# Fitting a nanobody to an S23 ribosomal protein

Our target was an S23 ribosomal protein from Acidobacteriaceae, or possibly one domain of it. The site was a mostly helical surface where glutamates mingled with polar and hydrophobic side chains.

Target sequence: MQDFRQLAVWKRAHLLVLHIYEASEAMPEAERFGLLLNLRRTAISVASKIAEGSGRGSDAKFAIELRRSRAAITELEYLLLLSRDLGHLPETQFQSLTEEIVEVRKMISGLISRLTTAP

Starting nanobody: QWQLVESGGGLVQAGGSLRLSCTASGFTISKNAVGWYRQTAGNEREWVAFITKDDYINYADSVKGRFTISRDNAKNTVYLQMNSLKPEDTAVYYCATIKLIRRKWYEYWGQGTPVTVSS

The predicted pose of the binder on its target:
């Protein structure tokens, strides 16, 4: 069982969550129970699934939760695209957040690969 | 009142180096994300690199390993060290930041500094 706070992937995912919270301060009130809620829940899920998986006590169980985190980060990528296209997110911020997502997704995929390369 | 001024551009031979500066006035650069962008004639601006207030740094794939972004808080300045320059790096280079006003993000851009890389 690992302390998730020591995982490089979790550290980067947690930082992404903080950046999503900051960026979404620009969401209009009309989106409070729609896009804003979904965006923040999905971002939290990325980091929380990594933390949960690290506590599951086997590599196989860890990989299961990491796959769920990877699904969440892909959904997060879509929600950011939607936010930009609806005019809630400027292009420069969309670009920087998307690059963070790509980096975290690569780290998740790499960790899954390392945990599941045994027969 | 928020202003960014780029400097350090010029003509350089392929394989050479330049250091660009982005100096902020009217705000504290270390409390804001700052990005470098470049634009060739007739094309959209392309992201090059960014640094966040919490020191997360990322680069476009086309410049990874050749360009380095850094920040000097005492001089209120962000730098872009460009090494191993190629003719394809020829562009006007801009720095940019964002500000939250009444729940909307606004982009602030410098005037740009031209870089020409000759073969």
């Amino acid at each position: 069982m690992q302390d998730f706070r020591q995982l490089a992937v979790w550290k980067r995912a947690h930082l992404l969550v903080l950046h999503i919270y900051e960026a979404s301060e620009a969401m209009p009130e009309a989106e409070r129970f729609g896009l804003l809620l979904n965006l923040r829940r999905t971002a939290i899920s990325v980091a929380s699934k990594i933390a949960e998986g690290s506590g599951r006590g086997s590599d196989a169980k860890f990989a299961i939760e990491l796959r769920r985190s990877r699904a969440a980060i892909t959904e997060l990528e879509y929600l950011l695209l939607l936010s930009r296209d609806l005019g809630h997110l400027p292009e420069t911020q969309f670009q920087s957040l998307t690059e963070e997502i790509v980096e975290v997704r690569k780290m998740i995929s790499g960790l899954i690969s390392r945990l599941t390369t045994a027969p | 009142q928020w202003q960014l001024v780029e400097s350090g551009g010029g003509l350089v031979q392929a394989g050479g180096s330049l250091r660009l500066s982005c100096t902020a006035s009217g705000f504290t650069i270390s409390k804001n994300a700052v990005g470098w962008y470049r634009q060739t004639a007739g094309n959209e601006r392309e992201w090059v690199a960014f640094i966040t207030k919490d020191d997360y740094i990322n680069y476009a794939d086309s410049v990874k390993g050749r360009f380095t972004i850094s920040r000097d808080n005492a001089k209120n300045t962000v730098y872009l060290q460009m090494n191993s320059l190629k003719p394809e790096d020829t562009a006007v280079y801009y720095c940019a930041t964002i500000k939250l006003i009444r729940r909307k993000w606004y982009e602030y851009w410098g005037q740009g500094t031209p870089v020409t890389v000759s073969s």

Every structure and effect here was computed, with designs judged at their predicted interface, and nothing was measured. Each mutant was built on and compared with the baseline, the best design so far.

## 1. F50M and Y56L

We began in the nanobody's CDR2 loop, where Phe50 rested on target Ser96, and Tyr56 lay against Arg12, Leu15 and Glu100 while hydrogen-bonding to Glu103. The pair was predicted to diminish binding. No reliable pose emerged; perhaps flexible chains could not replace flat rings.

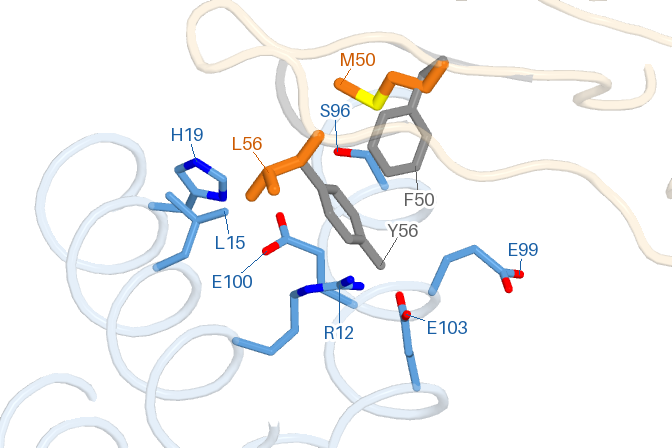
Y56L and F50M on the baseline pose, with old side chains gray, new ones orange, and target residues, including Arg12, Leu15 and Ser96, blue. The close-ups each come from a single predicted structure, whose polar contacts are dashed; the text counts only contacts that most of the models share.

## 2. R103G

Over in CDR3, Arg103 hydrogen-bonded to the backbone of target Met27. Glycine brought a large predicted loss. The complex became uncertain, plausibly because the loop lost an anchor and gained flexibility.

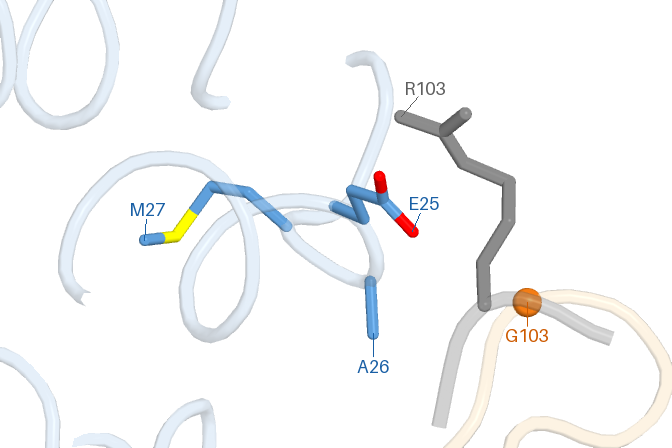
R103G beside target Glu25, Ala26 and Met27.

## 3. I98D

The nanobody's Ile98 leaned on target Gln93. With aspartate, predicted binding was essentially unchanged, and the baseline stayed. Asp98 hydrogen-bonded to Thr92 and Gln93, and nanobody Asp61 gained a salt bridge to target Lys106. Packing lost elsewhere, on target His19, Glu22 and Thr92, may have cancelled the benefit.

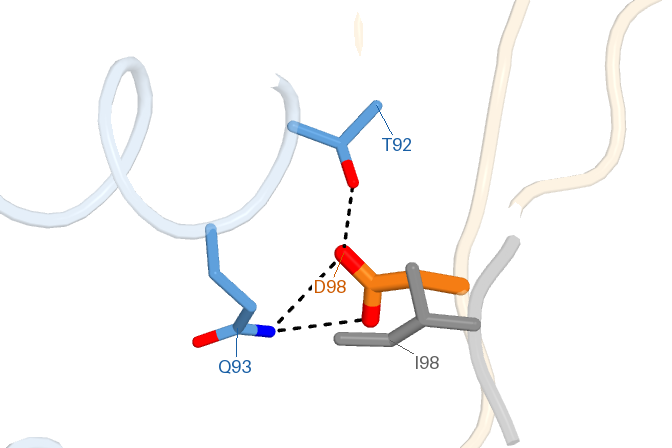
I98D beside target Thr92 and Gln93.

## 4. L100Q and E107D

In CDR3, Leu100 touched target Ala26, while Glu107 met Pro90 and hydrogen-bonded to Thr92. These mutations were expected to hurt badly. Without a dependable pose, we could suspect either the lost hydrophobic contact or the acid's shorter reach.

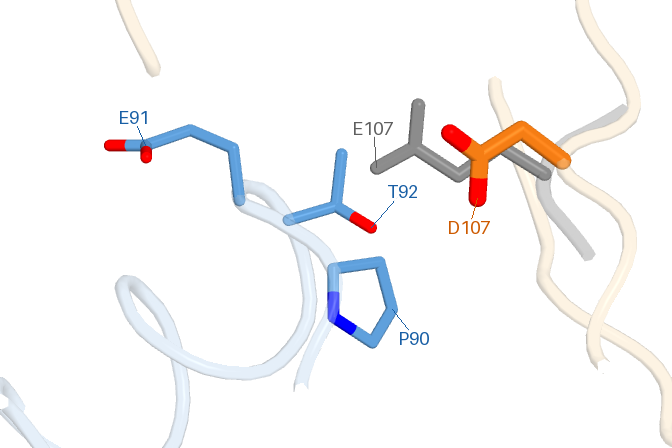
E107D on the baseline pose, near target Pro90, Glu91 and Thr92.

## 5. R103G and E107D

This mutant altered the nanobody's hydrogen-bond partners for target Met27 and Thr92. The predicted loss was steep, and the docking unresolved. Since R103G alone had been very costly, we learned little about E107D.

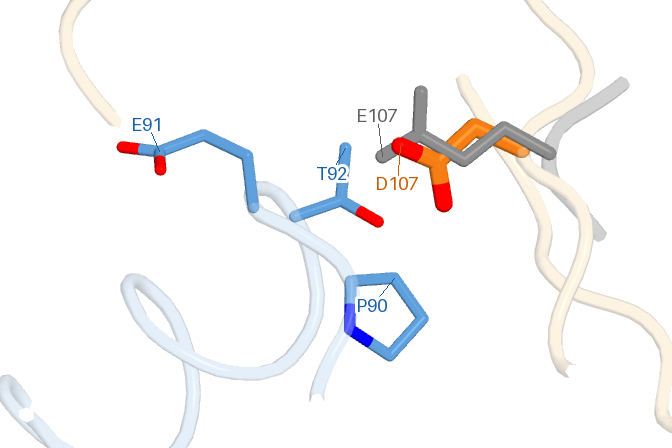
E107D with target Pro90, Glu91 and Thr92.

## 6. T52Y and E107D

Nanobody Thr52 sat against target His19, and Glu107 against Pro90 and Thr92. Changing both was expected to hurt. The model gave no trustworthy contacts; a shortened acid might have missed Thr92, but the two effects could not be separated.

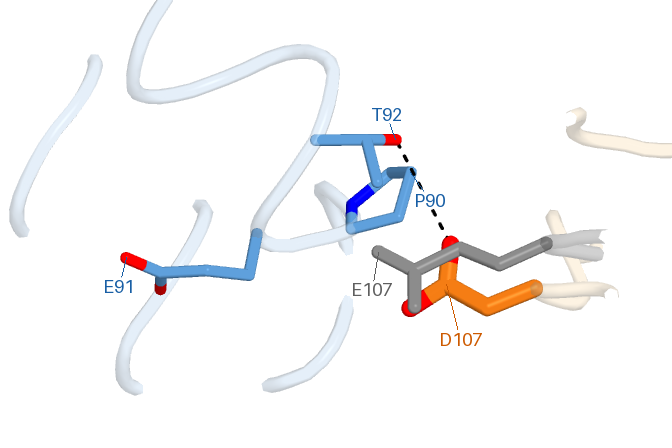
E107D next to target Pro90 through Thr92.

## 7. T52G and K104R

Here the nanobody's Thr52, on target His19, changed along with its Lys104, which only grazed Ala26. The result was a predicted loss. No clear pose formed, possibly because glycine left nothing to meet the histidine.

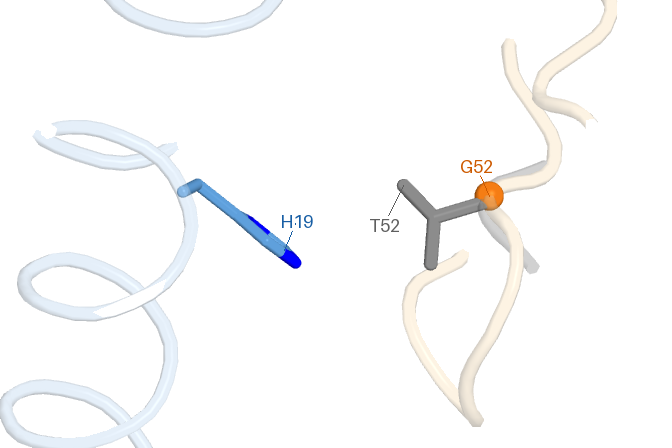
T52G overlaid on the baseline pose beside target His19.

## 8. F50V

What about changing only nanobody Phe50, the ring on target Ser96? Valine was predicted to diminish binding. Its placement was uncertain, but such a short side chain probably could not fill the ring's space.

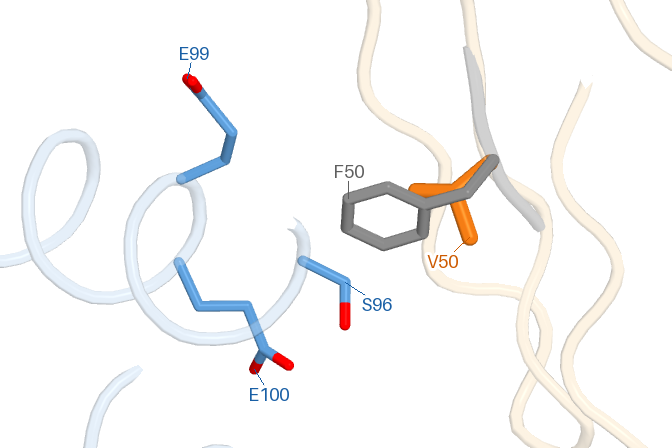
F50V on the baseline pose, near target Ser96, Glu99 and Glu100.

## 9. D54L and N58K

In CDR2, Asp54 touched target Leu15 and hydrogen-bonded to His19, while Asn58 skimmed Glu99 and Glu103. A heavy predicted loss followed, with no settled pose. Leucine's side chain could not have kept that hydrogen bond, though the lysine may also have contributed.

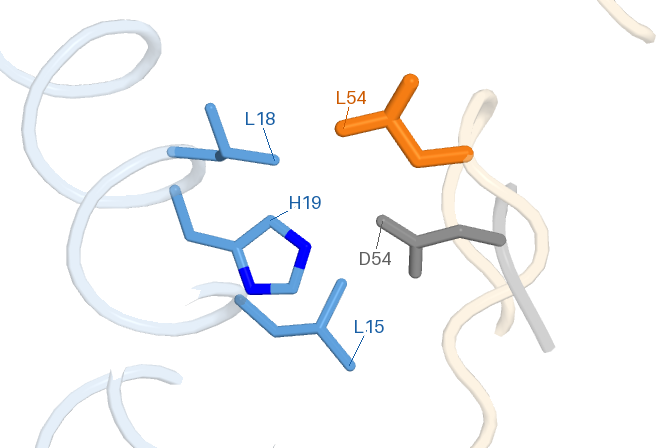
D54L beside target Leu15, Leu18 and His19.

## 10. R103I

We returned to nanobody Arg103 and its bond to the target's Met27 backbone. Isoleucine was expected to hurt severely. Like glycine, it left the pose in doubt, suggesting that bulk could not replace arginine's long reach and polar tip.

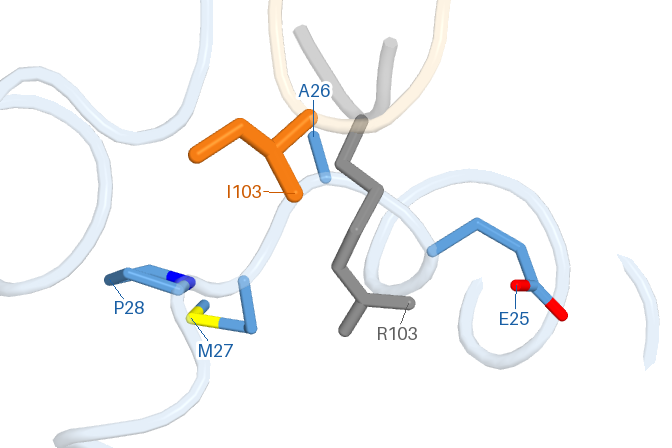
R103I on the baseline pose, near target Glu25 through Pro28.

## 11. T52Y and K104R

The baseline was still the starting nanobody, its Thr52 on target His19 and its Lys104 brushing Ala26. Together, these mutations were predicted to boost binding, and both were kept.

Tyr52 lay against His19 and Glu100 and hydrogen-bonded to Ser96 and Glu100. Nanobody Asn58 gained a bond to the Ser96 backbone, and Lys64 no longer sat near the target's like-charged Lys106. Arg104 still hardly met Ala26, so the contacts pointed toward tyrosine, although neither mutation was tested alone.

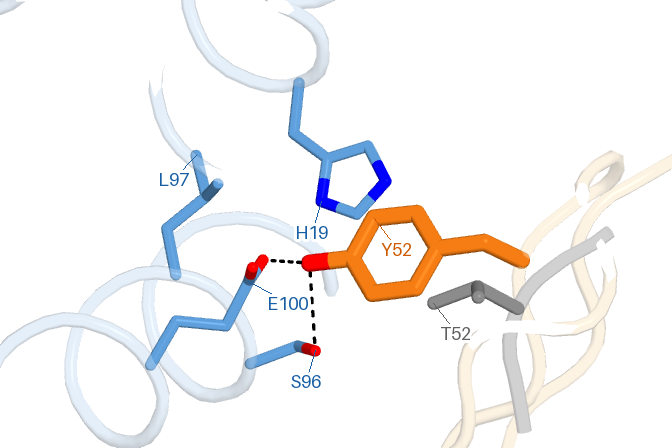
T52Y among target His19, Ser96, Leu97 and Glu100.

## 12. F50N

In the new baseline, Phe50 still covered target Ser96. Asparagine gave a predicted loss. It scarcely reached Ser96, and nanobody Trp47 and Asn58 lost contacts with that serine too, so the ring probably supported its neighbours.

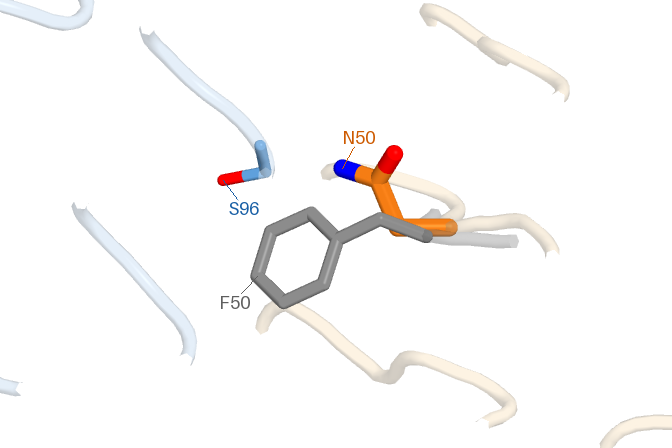
F50N beside target Ser96.

## 13. Y52F

This mutation removed only the hydroxyl of nanobody Tyr52, the residue bonded to target Ser96 and Glu100. It was predicted to diminish binding sharply. No convincing pose remained, suggesting that those hydrogen bonds mattered and a ring alone was insufficient.

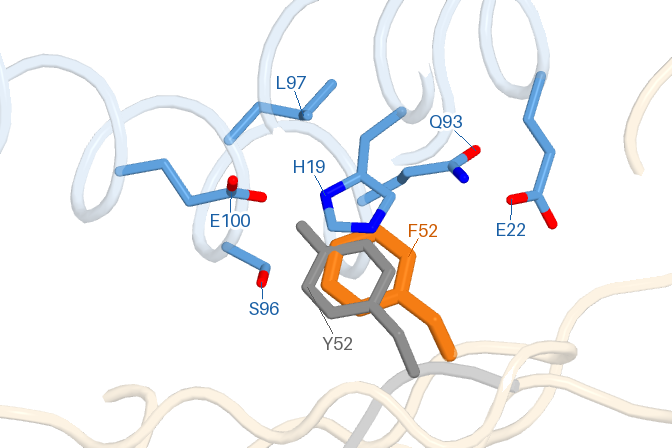
Y52F among target residues including His19, Ser96 and Glu100.

## 14. Y52L and R103G

Nanobody Tyr52 spanned target His19, Ser96 and Glu100, while Arg103 held Ala26 and Met27. Replacing both was expected to hurt greatly. The mutant could not be placed reliably, presumably because both loops lost polar anchors.

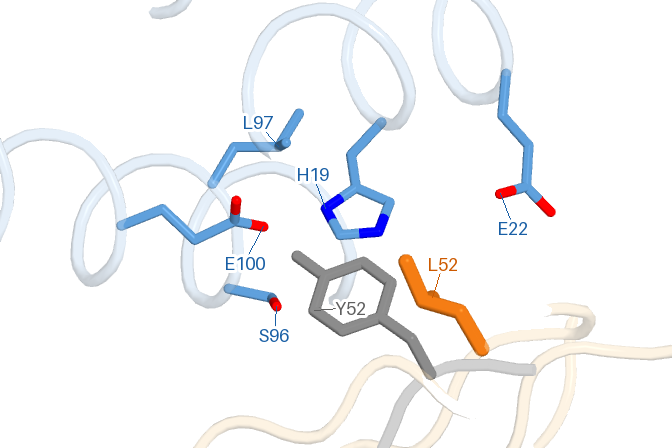
Y52L near target His19, Ser96 and Glu100.

## 15. F50L and N58K

The nanobody's Phe50 and Asn58 converged on target Ser96, with Asn58 also touching Glu99. The predicted loss was large, and the pose indeterminate. Nearby glutamates might have welcomed lysine, but disruption around Ser96 may have outweighed any attraction.

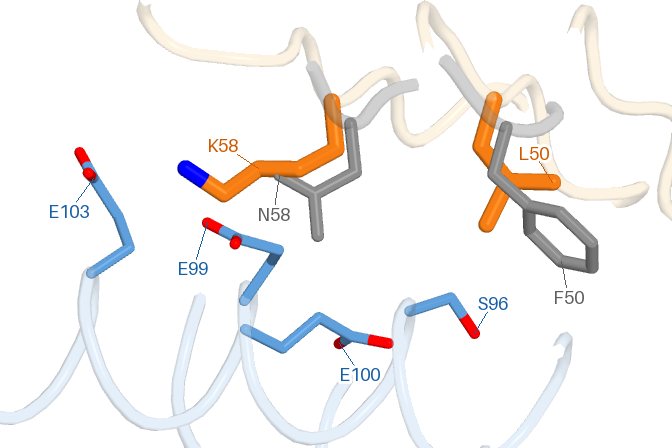
N58K and F50L beside target Ser96, Glu99, Glu100 and Glu103.

## 16. Y56F

By now, nanobody Tyr56 hydrogen-bonded to target Arg12 and nestled among Arg12, Leu15, His19 and Glu100. Dropping its hydroxyl was expected to help, and this mutant became the baseline. Phe56 kept all that packing without the bond. Unlike at position 52, the hydroxyl may not have repaid the cost of shedding its water.

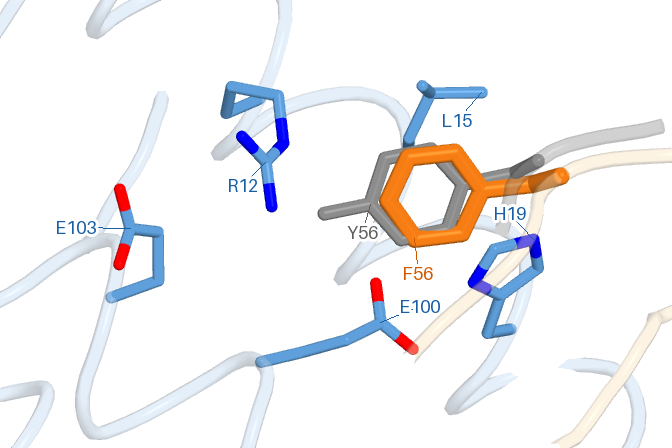
Y56F among target Arg12, Leu15, His19, Glu100 and Glu103.

## 17. A33S and I57T

Neither Ala33 in CDR1 nor Ile57 in CDR2 touched the target consistently. Mutating them produced a predicted gain, and both changes were kept. Ser33 just brushed target Glu22, while Thr57 made no lasting contact. Nanobody Lys53 gained packing against Glu22, and Trp105 lost its packing against Gln93. These contacts did not clearly explain the gain.

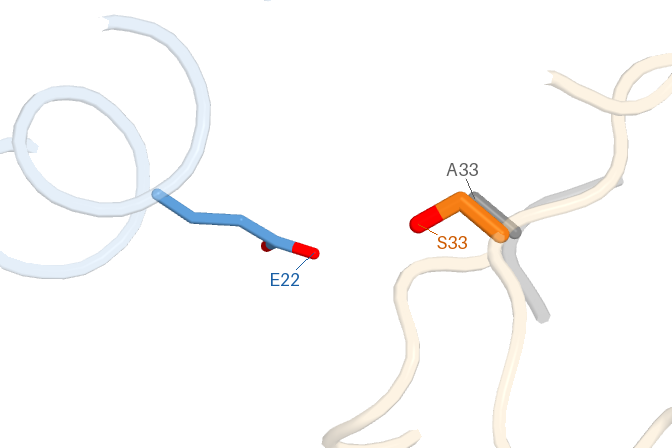
A33S beside target Glu22.

## What the target asked of a binder

The best design carried A33S, T52Y, Y56F, I57T and K104R, for a large predicted gain over the start and a confidently modelled interface.

Final nanobody: QWQLVESGGGLVQAGGSLRLSCTASGFTISKNSVGWYRQTAGNEREWVAFIYKDDFTNYADSVKGRFTISRDNAKNTVYLQMNSLKPEDTAVYYCATIKLIRRRWYEYWGQGTPVTVSS

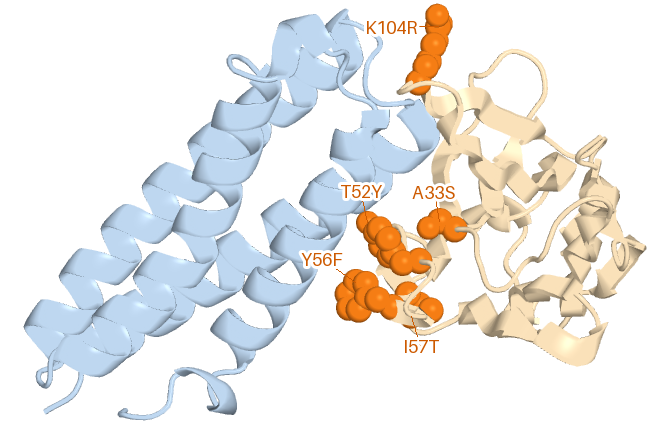
The final complex, with the target pale blue, the nanobody pale orange and the mutated side chains as orange spheres.

The predictions favored three aromatic residues in CDR2, each with its own job: Phe50 covering target Ser96, Tyr52 hydrogen-bonding to Ser96 and Glu100, and Phe56 lying among Arg12, Leu15, His19 and Glu100. Around them, the nanobody's polar Lys53, Asp54 and Asn58 paired with target Glu22, His19 and Ser96, respectively.

In CDR3, they favored arginine at 103, which bonded to the target's Met27 backbone and, in the final model, formed a salt bridge with Glu29. The nanobody's Leu100 and Trp105 covered the patch around target Ala26, Glu107 held Thr92, and framework Tyr37, Trp47 and Trp109 lined the helix from Thr92 to Glu99.

The changes to avoid, by these predictions, were shrinking the nanobody's Phe50, removing the Tyr52 hydroxyl and stripping position 103 of its long, charged side chain. E107D and N58K also warranted caution, though they appeared only alongside other mutations. Above all, a hydrogen bond's worth seemed to depend on its place: valuable at 52, neutral overall at 98, and dispensable at 56.